How does an antibody grip a site that mixes exposed backbone, polar side chains and hydrophobic patches? On this Ig-like domain-containing protein, the site spans the end of a helix and neighbouring strands, and any polar group buried there needs a partner to replace water.

Target: MSFTITQNVKKVVSYPEFGASNDIVTEDVIVTYSASRVVSLDASGAAQVIFDVSVDGAKTIGTYVYSFEYSGTGSPIEEAERSLGNALAG

Starting antibody Fv: VH: EVQLVESGPGLVQPSQSLSITCTVSGFSLTGAAIHWVRQSPGKGLEWLGVIRLLVEPNYNAAFISRLSITKDNSKSQVFFKMNSLQPNDTAVYYCDRIDWGEGAVAYWGQGTLVTVSA VL: DVLMTQSPLSLPVSLGDQASISCRSSQTIVGADGHTYLEWYLQKPGQSPKLLIYKVSNRAYGVPDRFSGSGSGTDFTLKISRVEAEDLGVYYCFQRAFLPSTFGGGTKLEIK

This is the structural model for those sequences.
């Protein structure tokens, strides 16, 4: 499943042709996180799951690689969504 | 078993700083947001702030000038520091967490009483 | 800040009675995901608050079905269908949709 929250995040305006940018400011935005796939899972339970990150008003989908300790039972995808949701929105 | 335990100084002199440690067990601090709440006779329950993944902590605006929340995930500890205490800051201080998993479960520490002498 | 106003402040009951506690918010408390983030807590003497109801009407894990929550907009109600001795204490409503998260002033449920 996915979850949607309001986050205060950093924003910068850039000018790609010149490699220049304005000062970083912060802004409250609506963000939706959706688990995409397991990137890694080792025998110790160390896991990484990549999330698609949709920022309201932005045209491209971002990504976030979430590292957590997998319990060893059930879907790592579902566990990652619950764990990240608790960490960000709990 | 999930636990949160607050450890604080008990008695604080006016204008001094308060430091409380919330020690957690039974879950990974990385995957949790930890809230701070206090309870006093004069003001009841007040939400003070939260430390989360990725972003700076959020603070209640009434406390933002004197409150700092930090953590050490590897030690399973969250650190609450508040400066310039006054007698009306006397309260029981709690750390708490909500787990949205299989229905919601809220976990609160037992609280630590902080008394600011008059 | 979102003000949370509870009534009554004190609610004397006999065991087995139905009890009803009201909470009003100063604005709607809808989060980014469209859910209304209204919670009810019970604090028994000498204990930390315990979550009873979340998102208006969902019972938290292990909460008996004699507890029910309802409401919409800015008006919310907690009902206890048959009060038991273990239900005595102070009930708080709480919103977490907007920071700072805010509690109501409490309603003390006590025996007549």
């Amino acid at each position: 499943m996915s979850f949607t929250i309001t986050q205060n995040v950093k924003k910068v305006v850039s000018y790609p042709e010149f490699g220049a940018s304005n000062d970083i400011v912060t802004e409250d935005v609506i963000v939706t996180y959706s688990a995409s796939r397991v990137v890694s899972l080792d025998a110790s339970g160390a896991a990484q799951v990549i999330f698609d990150v949709s920022v309201d008003g932005a045209k491209t989908i971002g990504t976030y690689v979430y590292s957590f300790e997998y319990s060893g039972t059930g879907s790592p995808i579902e566990e990652a969504e619950r764990s990240l949701g608790n960490a960000l929105a709990g | 078993e999930v636990q949160l335990v607050e450890s604080g100084p008990g008695l604080v002199q006016p204008s001094q700083s308060l430091s409380i440690t919330c020690t957690v067990s039974g879950f990974s601090l990385t995957g949790a947001a930890i809230h701070w709440v206090r309870q006093s006779p004069g003001k009841g329950l007040e939400w003070l702030g939260v430390i989360r993944l990725l972003v700076e902590p959020n603070y209640n605006a009434a406390f933002i000038s004197r409150l700092s929340i930090t953590k050490d995930n590897s030690k399973s500890q969250v650190f609450f520091k508040m400066n310039s205490l006054q007698p009306n800051d006397t309260a029981v201080y709690y750390c708490d967490r909500i787990d949205w998993g299989e229905g919601a479960v809220a976990y609160w520490g037992q609280g630590t009483l902080v008394t600011v002498s008059a | 800040d979102v003000l949370m106003t509870q009534s009554p402040l004190s609610l004397p009951v006999s065991l087995g009675d139905q009890a009803s506690i009201s909470c009003r918010s100063s604005q709607t408390i809808v989060g980014a995901d469209g859910h209304t983030y209204l919670e009810w807590y019970l604090q028994k003497p000498g204990q930390s608050p315990k979550l009873l109801i979340y998102k208006v009407s969902n019972r938290a894990y292990g909460v008996p079905d004699r507890f029910s929550g309802s409401g919409s907009g800015t008006d919310f109600t907690l009902k206890i269908s048959r009060v038991e001795a273990e239900d005595l204490g102070v009930y708080y409503c709480f919103q977490r949709a907007f920071l700072p998260s805010t509690f109501g002033g409490g309603t003390k449920l006590e025996i007549k």

Structures and outcomes are computed, not measured: each effect comes from comparing how a prediction model rates two interfaces. HC and LC mark the binder's heavy and light chains, each numbered sequentially, and unprefixed residues are the target's. Each mutant is built on the reference, the best design so far, initially the starting antibody.

## Mutant 1

LC Asp33 grazes Thr4. What does LC D33Q do?

The mutant is far less likely to bind, by the model, and has no reliable pose. The charge may support the loop, but so faint a contact explains little.

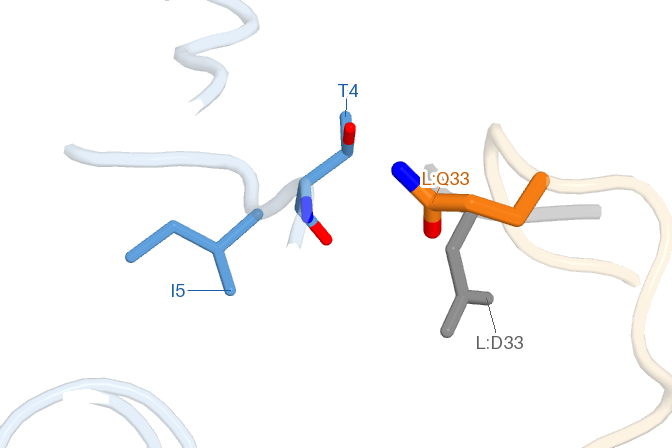
LC D33Q near Thr4 and Ile5, with the old side chain gray, the new one orange and target residues blue. Only one of the repeated predictions is pictured each time, with dashes for its possible hydrogen bonds; only those that persist from model to model count as bonds in the text.

## Mutant 2

HC Ala33 and HC Leu53 make backbone hydrogen bonds with Asn86 and Ala87, respectively. The alanine also touches Gly90, the leucine Tyr66. How do HC A33I and L53Y fare?

Predicted binding becomes less likely. The antibody shifts pose, with HC Ile33 against Ser44, Gly45, Ala46 and Glu69, and the HC Tyr53 backbone bonded to Glu69. The larger side chains probably fit the original site poorly.

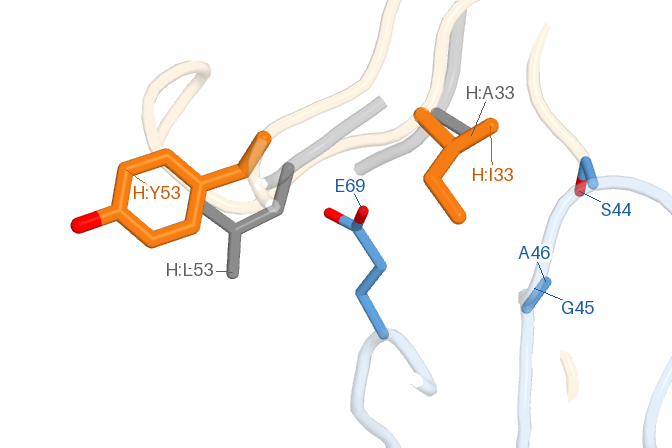
HC A33I and L53Y with Ser44, Gly45, Ala46 and Glu69.

## Mutant 3

HC Gly31 lies loosely against Tyr66, Ser83, Asn86 and Ala87. What follows from HC G31S?

By the model, this mutant is more likely to bind, and it becomes the reference. The serine hydrogen-bonds to Tyr66 and Ser83, suggesting that a small hydroxyl suits the gap between theirs. Elsewhere, HC Glu56 gains a salt bridge with Lys10, and HC Trp100 settles against Asn86.

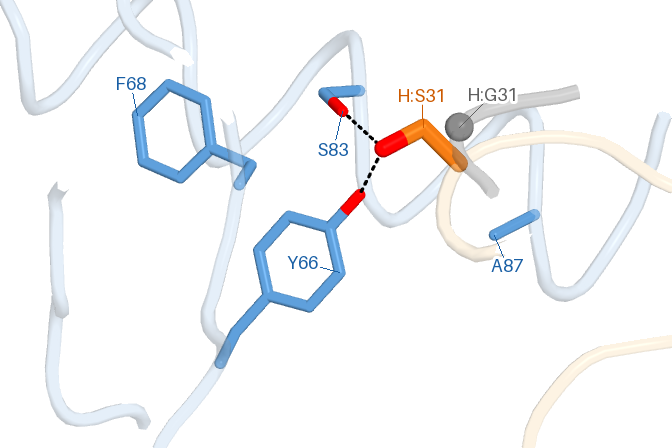
HC G31S with Tyr66, Phe68, Ser83 and Ala87.

## Mutant 4

HC Ser31 bonds to Tyr66 and Ser83, HC Arg52 bonds to the backbone of Leu88 and Gly90, and LC Ala32 rests against Thr4, Ile5 and Ile30. What about HC S31V and R52F with LC A32M?

The model rates binding far less likely and cannot place the antibody confidently. Valine and phenylalanine lack hydrogen-bonding side chains, and methionine may crowd the strands; any could be responsible.

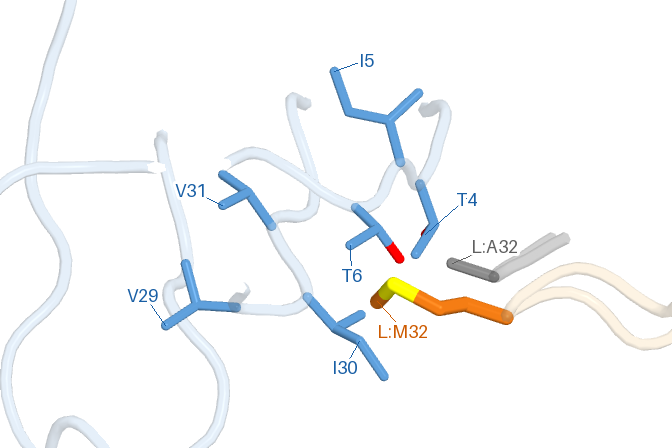
LC A32M with Thr4, Ile5, Thr6 and Ile30.

## Mutant 5

HC Leu53 nestles among Tyr64, Tyr66, Ala87 and Leu88. HC Arg97 brushes Asn86, to which HC Asp99 hydrogen-bonds. What do HC L53Q, R97K and D99E change?

They make the mutant less likely to bind, by the model. Glutamine keeps the backbone bond to Ala87 but loses the packing, lysine makes no lasting contact, and glutamate only skims Asn86. Lost hydrophobic burial and the missing hydrogen bond may both matter.

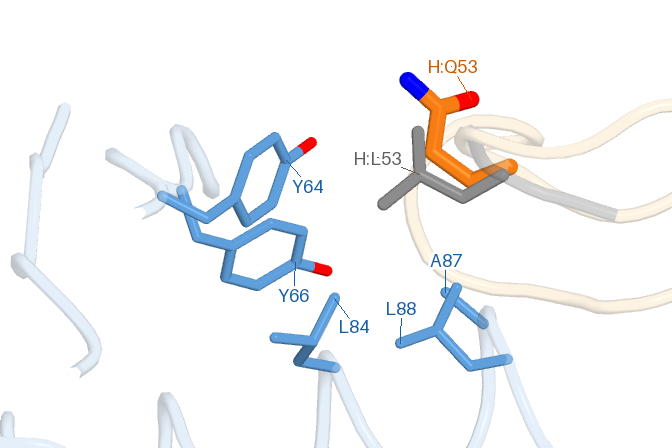
HC L53Q among Tyr64, Tyr66, Leu84, Ala87 and Leu88.

## Mutant 6

HC Ala104, LC Val56 and LC Leu99 have no consistent target contact. What comes of HC A104G with LC V56A and L99P?

Binding is predicted to be more likely, and all three edits join the reference. The new residues make no stable contact either, so contacts leave the gain unexplained. Glycine and proline might alter loop shape.

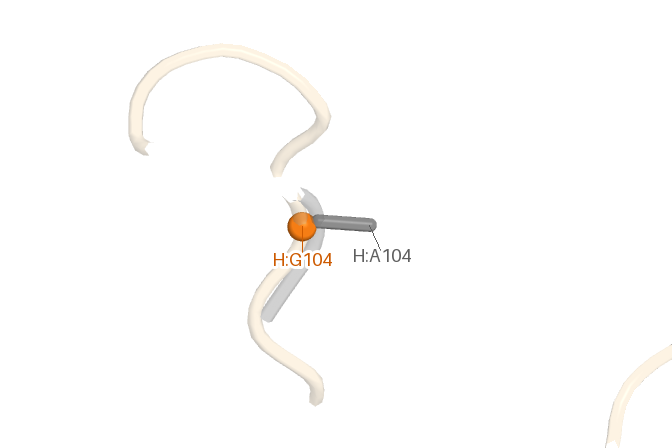
HC A104G, with no target residue close enough to draw.

## Mutant 7

HC Thr30 grazes Tyr66, Ser67 and Ala87, LC Ala32 sits against Thr4, Ile5 and Ile30, and LC Thr36 has no regular partner. How do HC T30V, LC A32S and LC T36S fare?

This mutant is far less likely to bind, by the model. No dependable pose emerges. A hydroxyl at LC position 32 may disturb nonpolar packing, but the edits cannot be separated here.

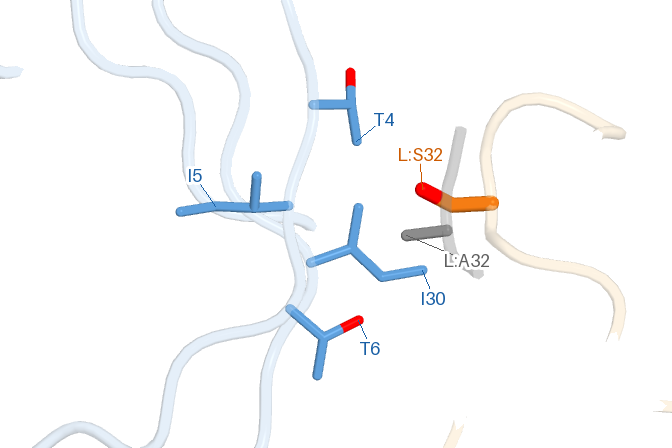
LC A32S with Thr4, Ile5, Thr6 and Ile30.

## Mutant 8

HC Ala33 now only brushes the helix end, HC Leu54 covers Tyr64 and Leu88, and HC Gly101 skims Arg82. What results from HC A33T, L54V and G101Y?

The modelled chance of binding falls sharply, leaving the pose uncertain. Threonine and tyrosine may crowd the helix, while valine may fall short of leucine's partners.

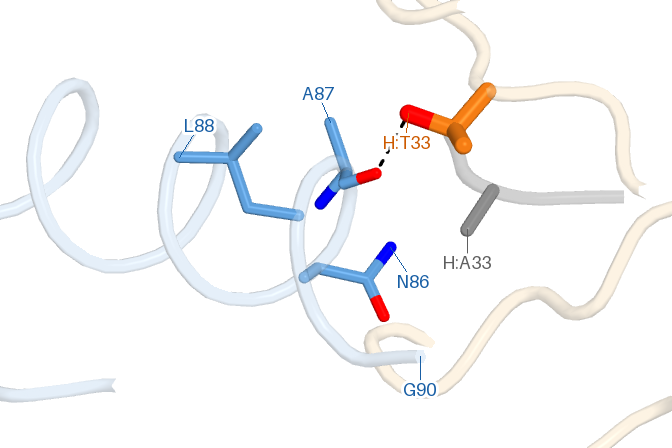
HC A33T with Asn86, Ala87, Leu88 and Gly90.

## Mutant 9

LC Ala32 still meets Thr4, Ile5 and Ile30. What does LC A32S do alone?

The model finds it less likely to bind, though the drop is smaller than in mutant 7. Serine trades the packing for a hydrogen bond to Thr6, which apparently does not repay the loss in this setting.

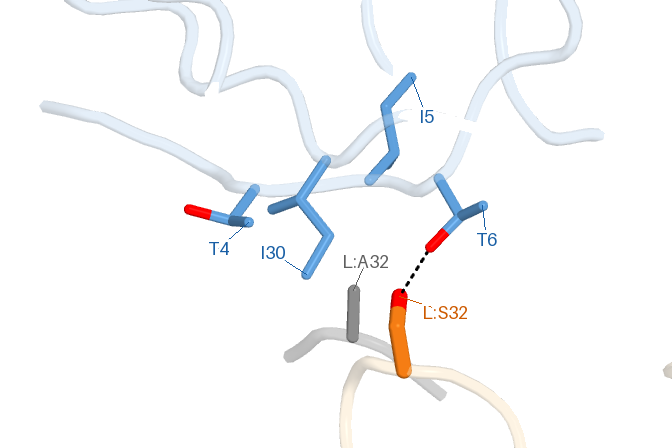
LC A32S beside Thr4, Ile5, Thr6 and Ile30.

## Mutant 10

HC Ala32 lightly touches Asn86 and Ala87, HC Val55 skims Gln7 through Val9, and HC Glu56 pairs with Lys10. What of HC A32S, V55I and E56Y?

Binding is far less likely, by the model, with no trustworthy pose. Uncharged tyrosine cannot keep the salt bridge, a plausible cause, although the other edits may contribute.

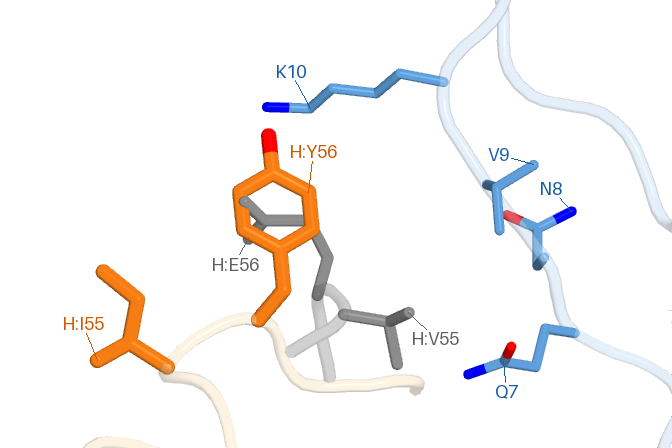
HC E56Y and V55I with Gln7, Asn8, Val9 and Lys10.

## Mutant 11

HC Ser31 bonds to Tyr66 and Ser83, and HC Ala32 grazes the helix. HC Trp100 touches Gly90 and bonds through its backbone to Asn86. How do HC S31L, A32Y and W100N fare?

Together they leave predicted binding far less likely and the pose unresolved. Added bulk beside the helix, lost hydrogen bonds and the missing indole ring are all candidate causes.

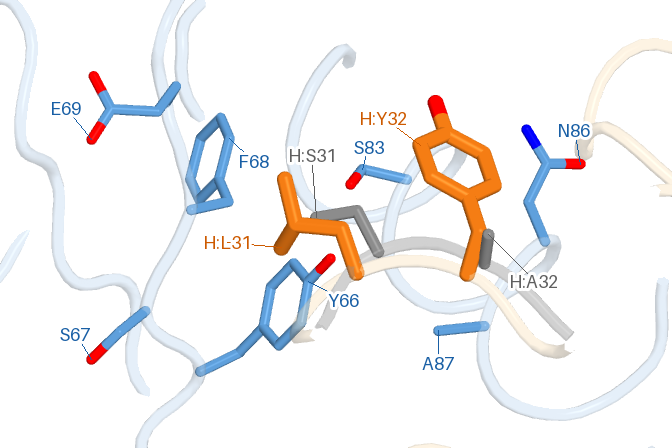
HC S31L and A32Y near Tyr66, Ser83, Asn86 and Ala87.

## Mutant 12

What if HC S31L alone replaces the serine bridging Tyr66 and Ser83?

The mutant is again far less likely to bind, by the model, and lacks a convincing pose. This edit therefore suffices, probably because leucine pushes a bulky nonpolar group between two hydroxyls.

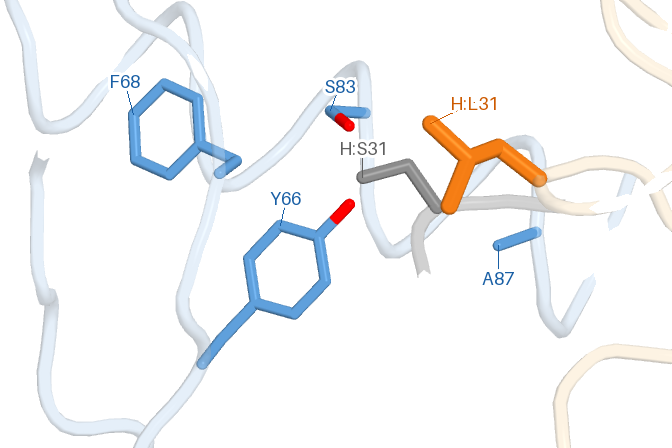
HC S31L with Tyr66, Phe68, Ser83 and Ala87.

## Mutant 13

HC Val105 makes no persistent target contact. Does HC V105I matter?

The model rates it about as likely to bind, so the reference stands. Isoleucine also stays off the target, where an extra carbon seems easily accommodated.

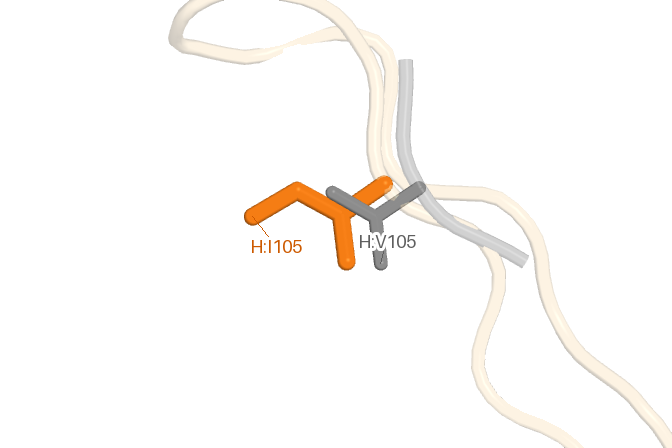
HC V105I, with no target residue near enough to show.

## Mutant 14

HC Thr30 brushes Tyr66, Ser67 and Ala87, while LC Pro100 has no lasting contact. What do HC T30V and LC P100S bring?

This pair is more likely to bind, by the model, and enters the reference. Valine merely grazes Ser67 and Ala87, and serine stays off the target. However, LC Pro99 now meets Thr6 and Gln7, and LC Arg96 meets Gly90, while HC Arg52 releases Ala89. Removing a proline may let the LC loop settle closer, though neither edit is tested alone.

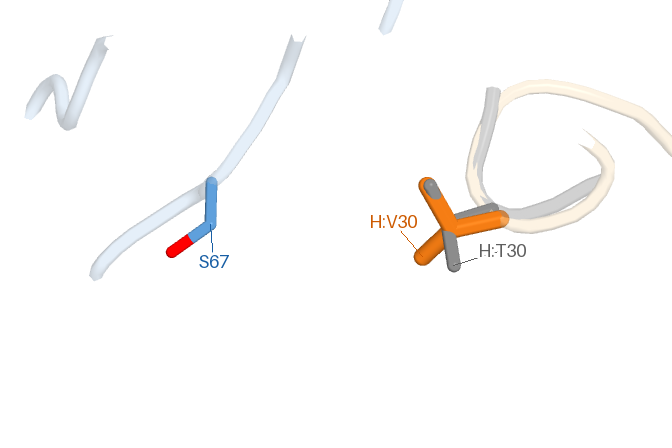
HC T30V beside Ser67.

## Mutant 15

LC Gly31 and LC His35 lack stable contacts, while LC Ala32 lies against Thr4, Ile5 and Ile30. What follows from LC G31S, A32S and H35Y?

The predicted likelihood of binding hardly moves, and the reference stays. LC Ser32 bonds to the backbone and side chain of Thr6 while still touching Ile30, and HC Trp100 reaches Phe3 and Ile5. These gains may offset losses, including the bonds from HC Arg52 to Leu88 and HC Asp99 to Asn86.

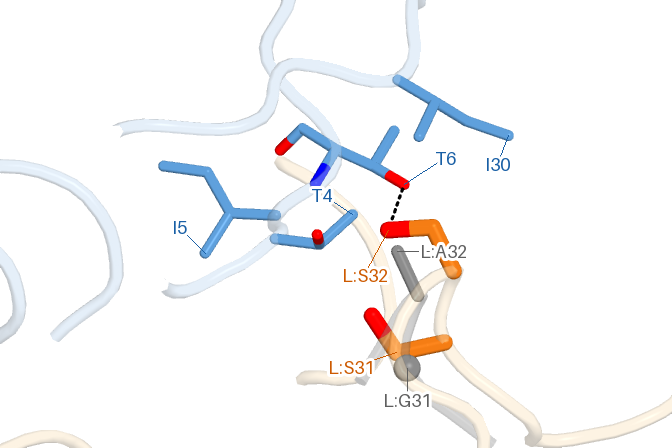
LC A32S and G31S with Thr4, Ile5, Thr6 and Ile30.

## Mutant 16

HC Glu56 pairs with Lys10, LC Ala32 touches Thr4, Ile5 and Ile30, and LC Pro99 lies along Thr6 through Asn8 and Asp28. What about HC E56P with LC A32S and P99D?

By the model, binding becomes far less likely. HC Pro56 only skims Asn8 and Thr26, LC Ser32 bonds to the backbone of Thr4 and Thr6, and LC Asp99 sits near Asp28. Losing a salt bridge while bringing two negative charges together probably outweighs the new bonds.

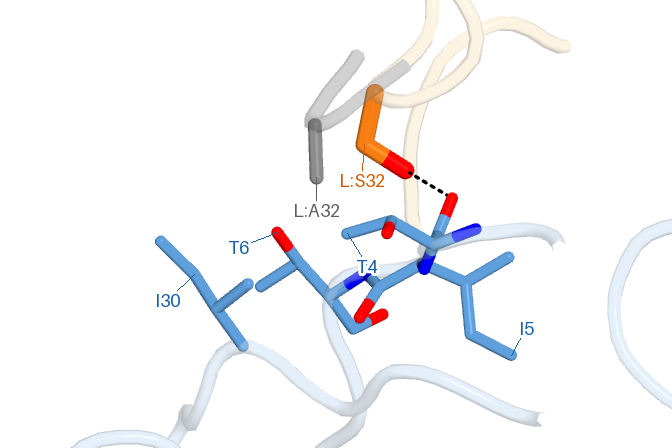
LC A32S near Thr4, Ile5, Thr6 and Ile30.

## Mutant 17

HC Glu56 reaches Lys10, and HC Asn58 grazes Asn8. How do HC E56D and N58L fare?

The model judges this mutant far less likely to bind and offers no firm pose. Aspartate keeps the charge but may be too short, or leucine may suit the polar surroundings poorly.

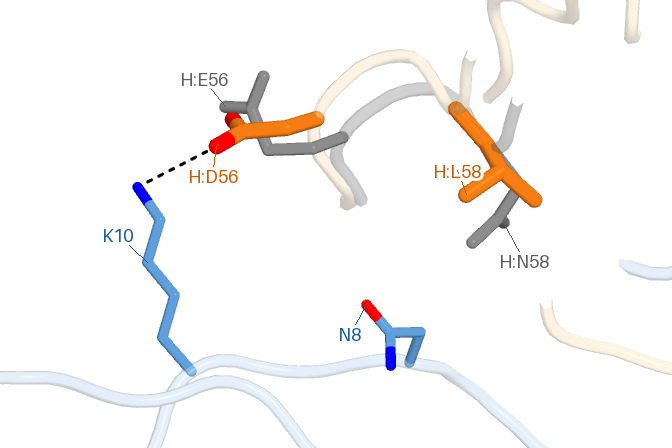
HC E56D and N58L with Asn8 and Lys10.

## Mutant 18

HC Asn58 skims Asn8, while HC Trp100 leans on Asn86 and bonds to it through the backbone. What do HC N58Y and W100F do?

They lower the predicted likelihood of binding. Tyrosine rests on Asn8, and phenylalanine on Asn86 and Ala89, but the backbone bond disappears, as do both HC Ser31 hydrogen bonds. The added packing seemingly cannot replace these polar links.

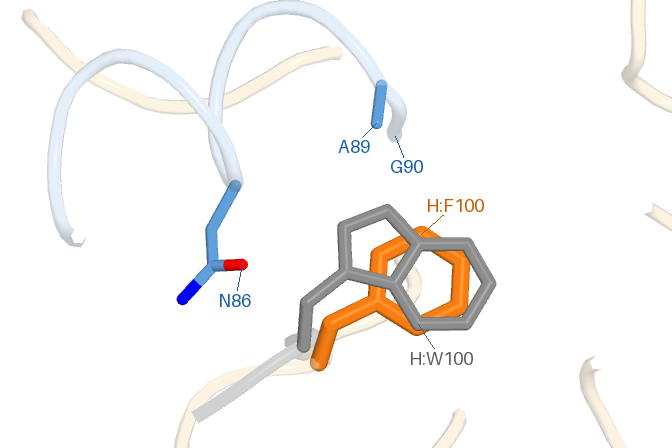
HC W100F with Asn86, Ala89 and Gly90.

## The resulting design

The best design is mutant 14, far more likely to bind than the start, by the model. It carries HC T30V, G31S and A104G with LC V56A, L99P and P100S.

Final sequence: VH: EVQLVESGPGLVQPSQSLSITCTVSGFSLVSAAIHWVRQSPGKGLEWLGVIRLLVEPNYNAAFISRLSITKDNSKSQVFFKMNSLQPNDTAVYYCDRIDWGEGGVAYWGQGTLVTVSA VL: DVLMTQSPLSLPVSLGDQASISCRSSQTIVGADGHTYLEWYLQKPGQSPKLLIYKASNRAYGVPDRFSGSGSGTDFTLKISRVEAEDLGVYYCFQRAFPSSTFGGGTKLEIK

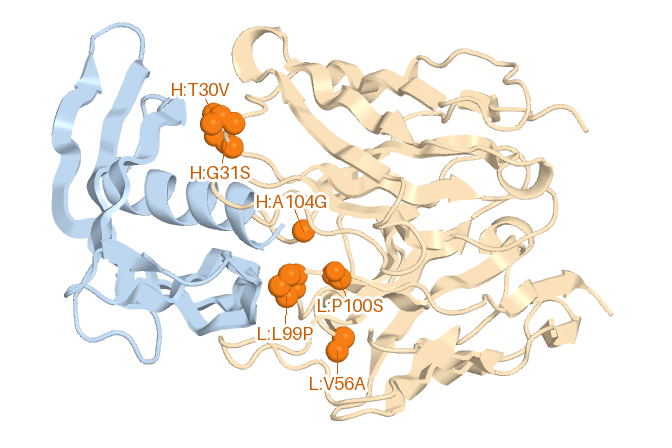
The final complex, with the target pale blue, the binder pale orange and side chains that differ from the start as orange spheres.

The predictions favor hydrogen bonds around the helix end: a small hydroxyl at HC position 31 for Tyr66 and Ser83, HC His35 and Arg52 for the exposed backbone, and HC Asp99 and the HC Trp100 backbone for Asn86. Alongside, they favor leucines at HC positions 53 and 54 over Tyr64 and Leu88, and glutamate at HC position 56 for Lys10. Against the strands, they prefer compact LC Ala32 and LC Pro99, with serine tolerated at LC position 32 in only one combination.

Most of these preferences rest on contacts or combined edits. With that caution, the predictions argue against bulk at HC positions 31 to 33, an acid facing Asp28, and removing or shortening the acid that reaches Lys10.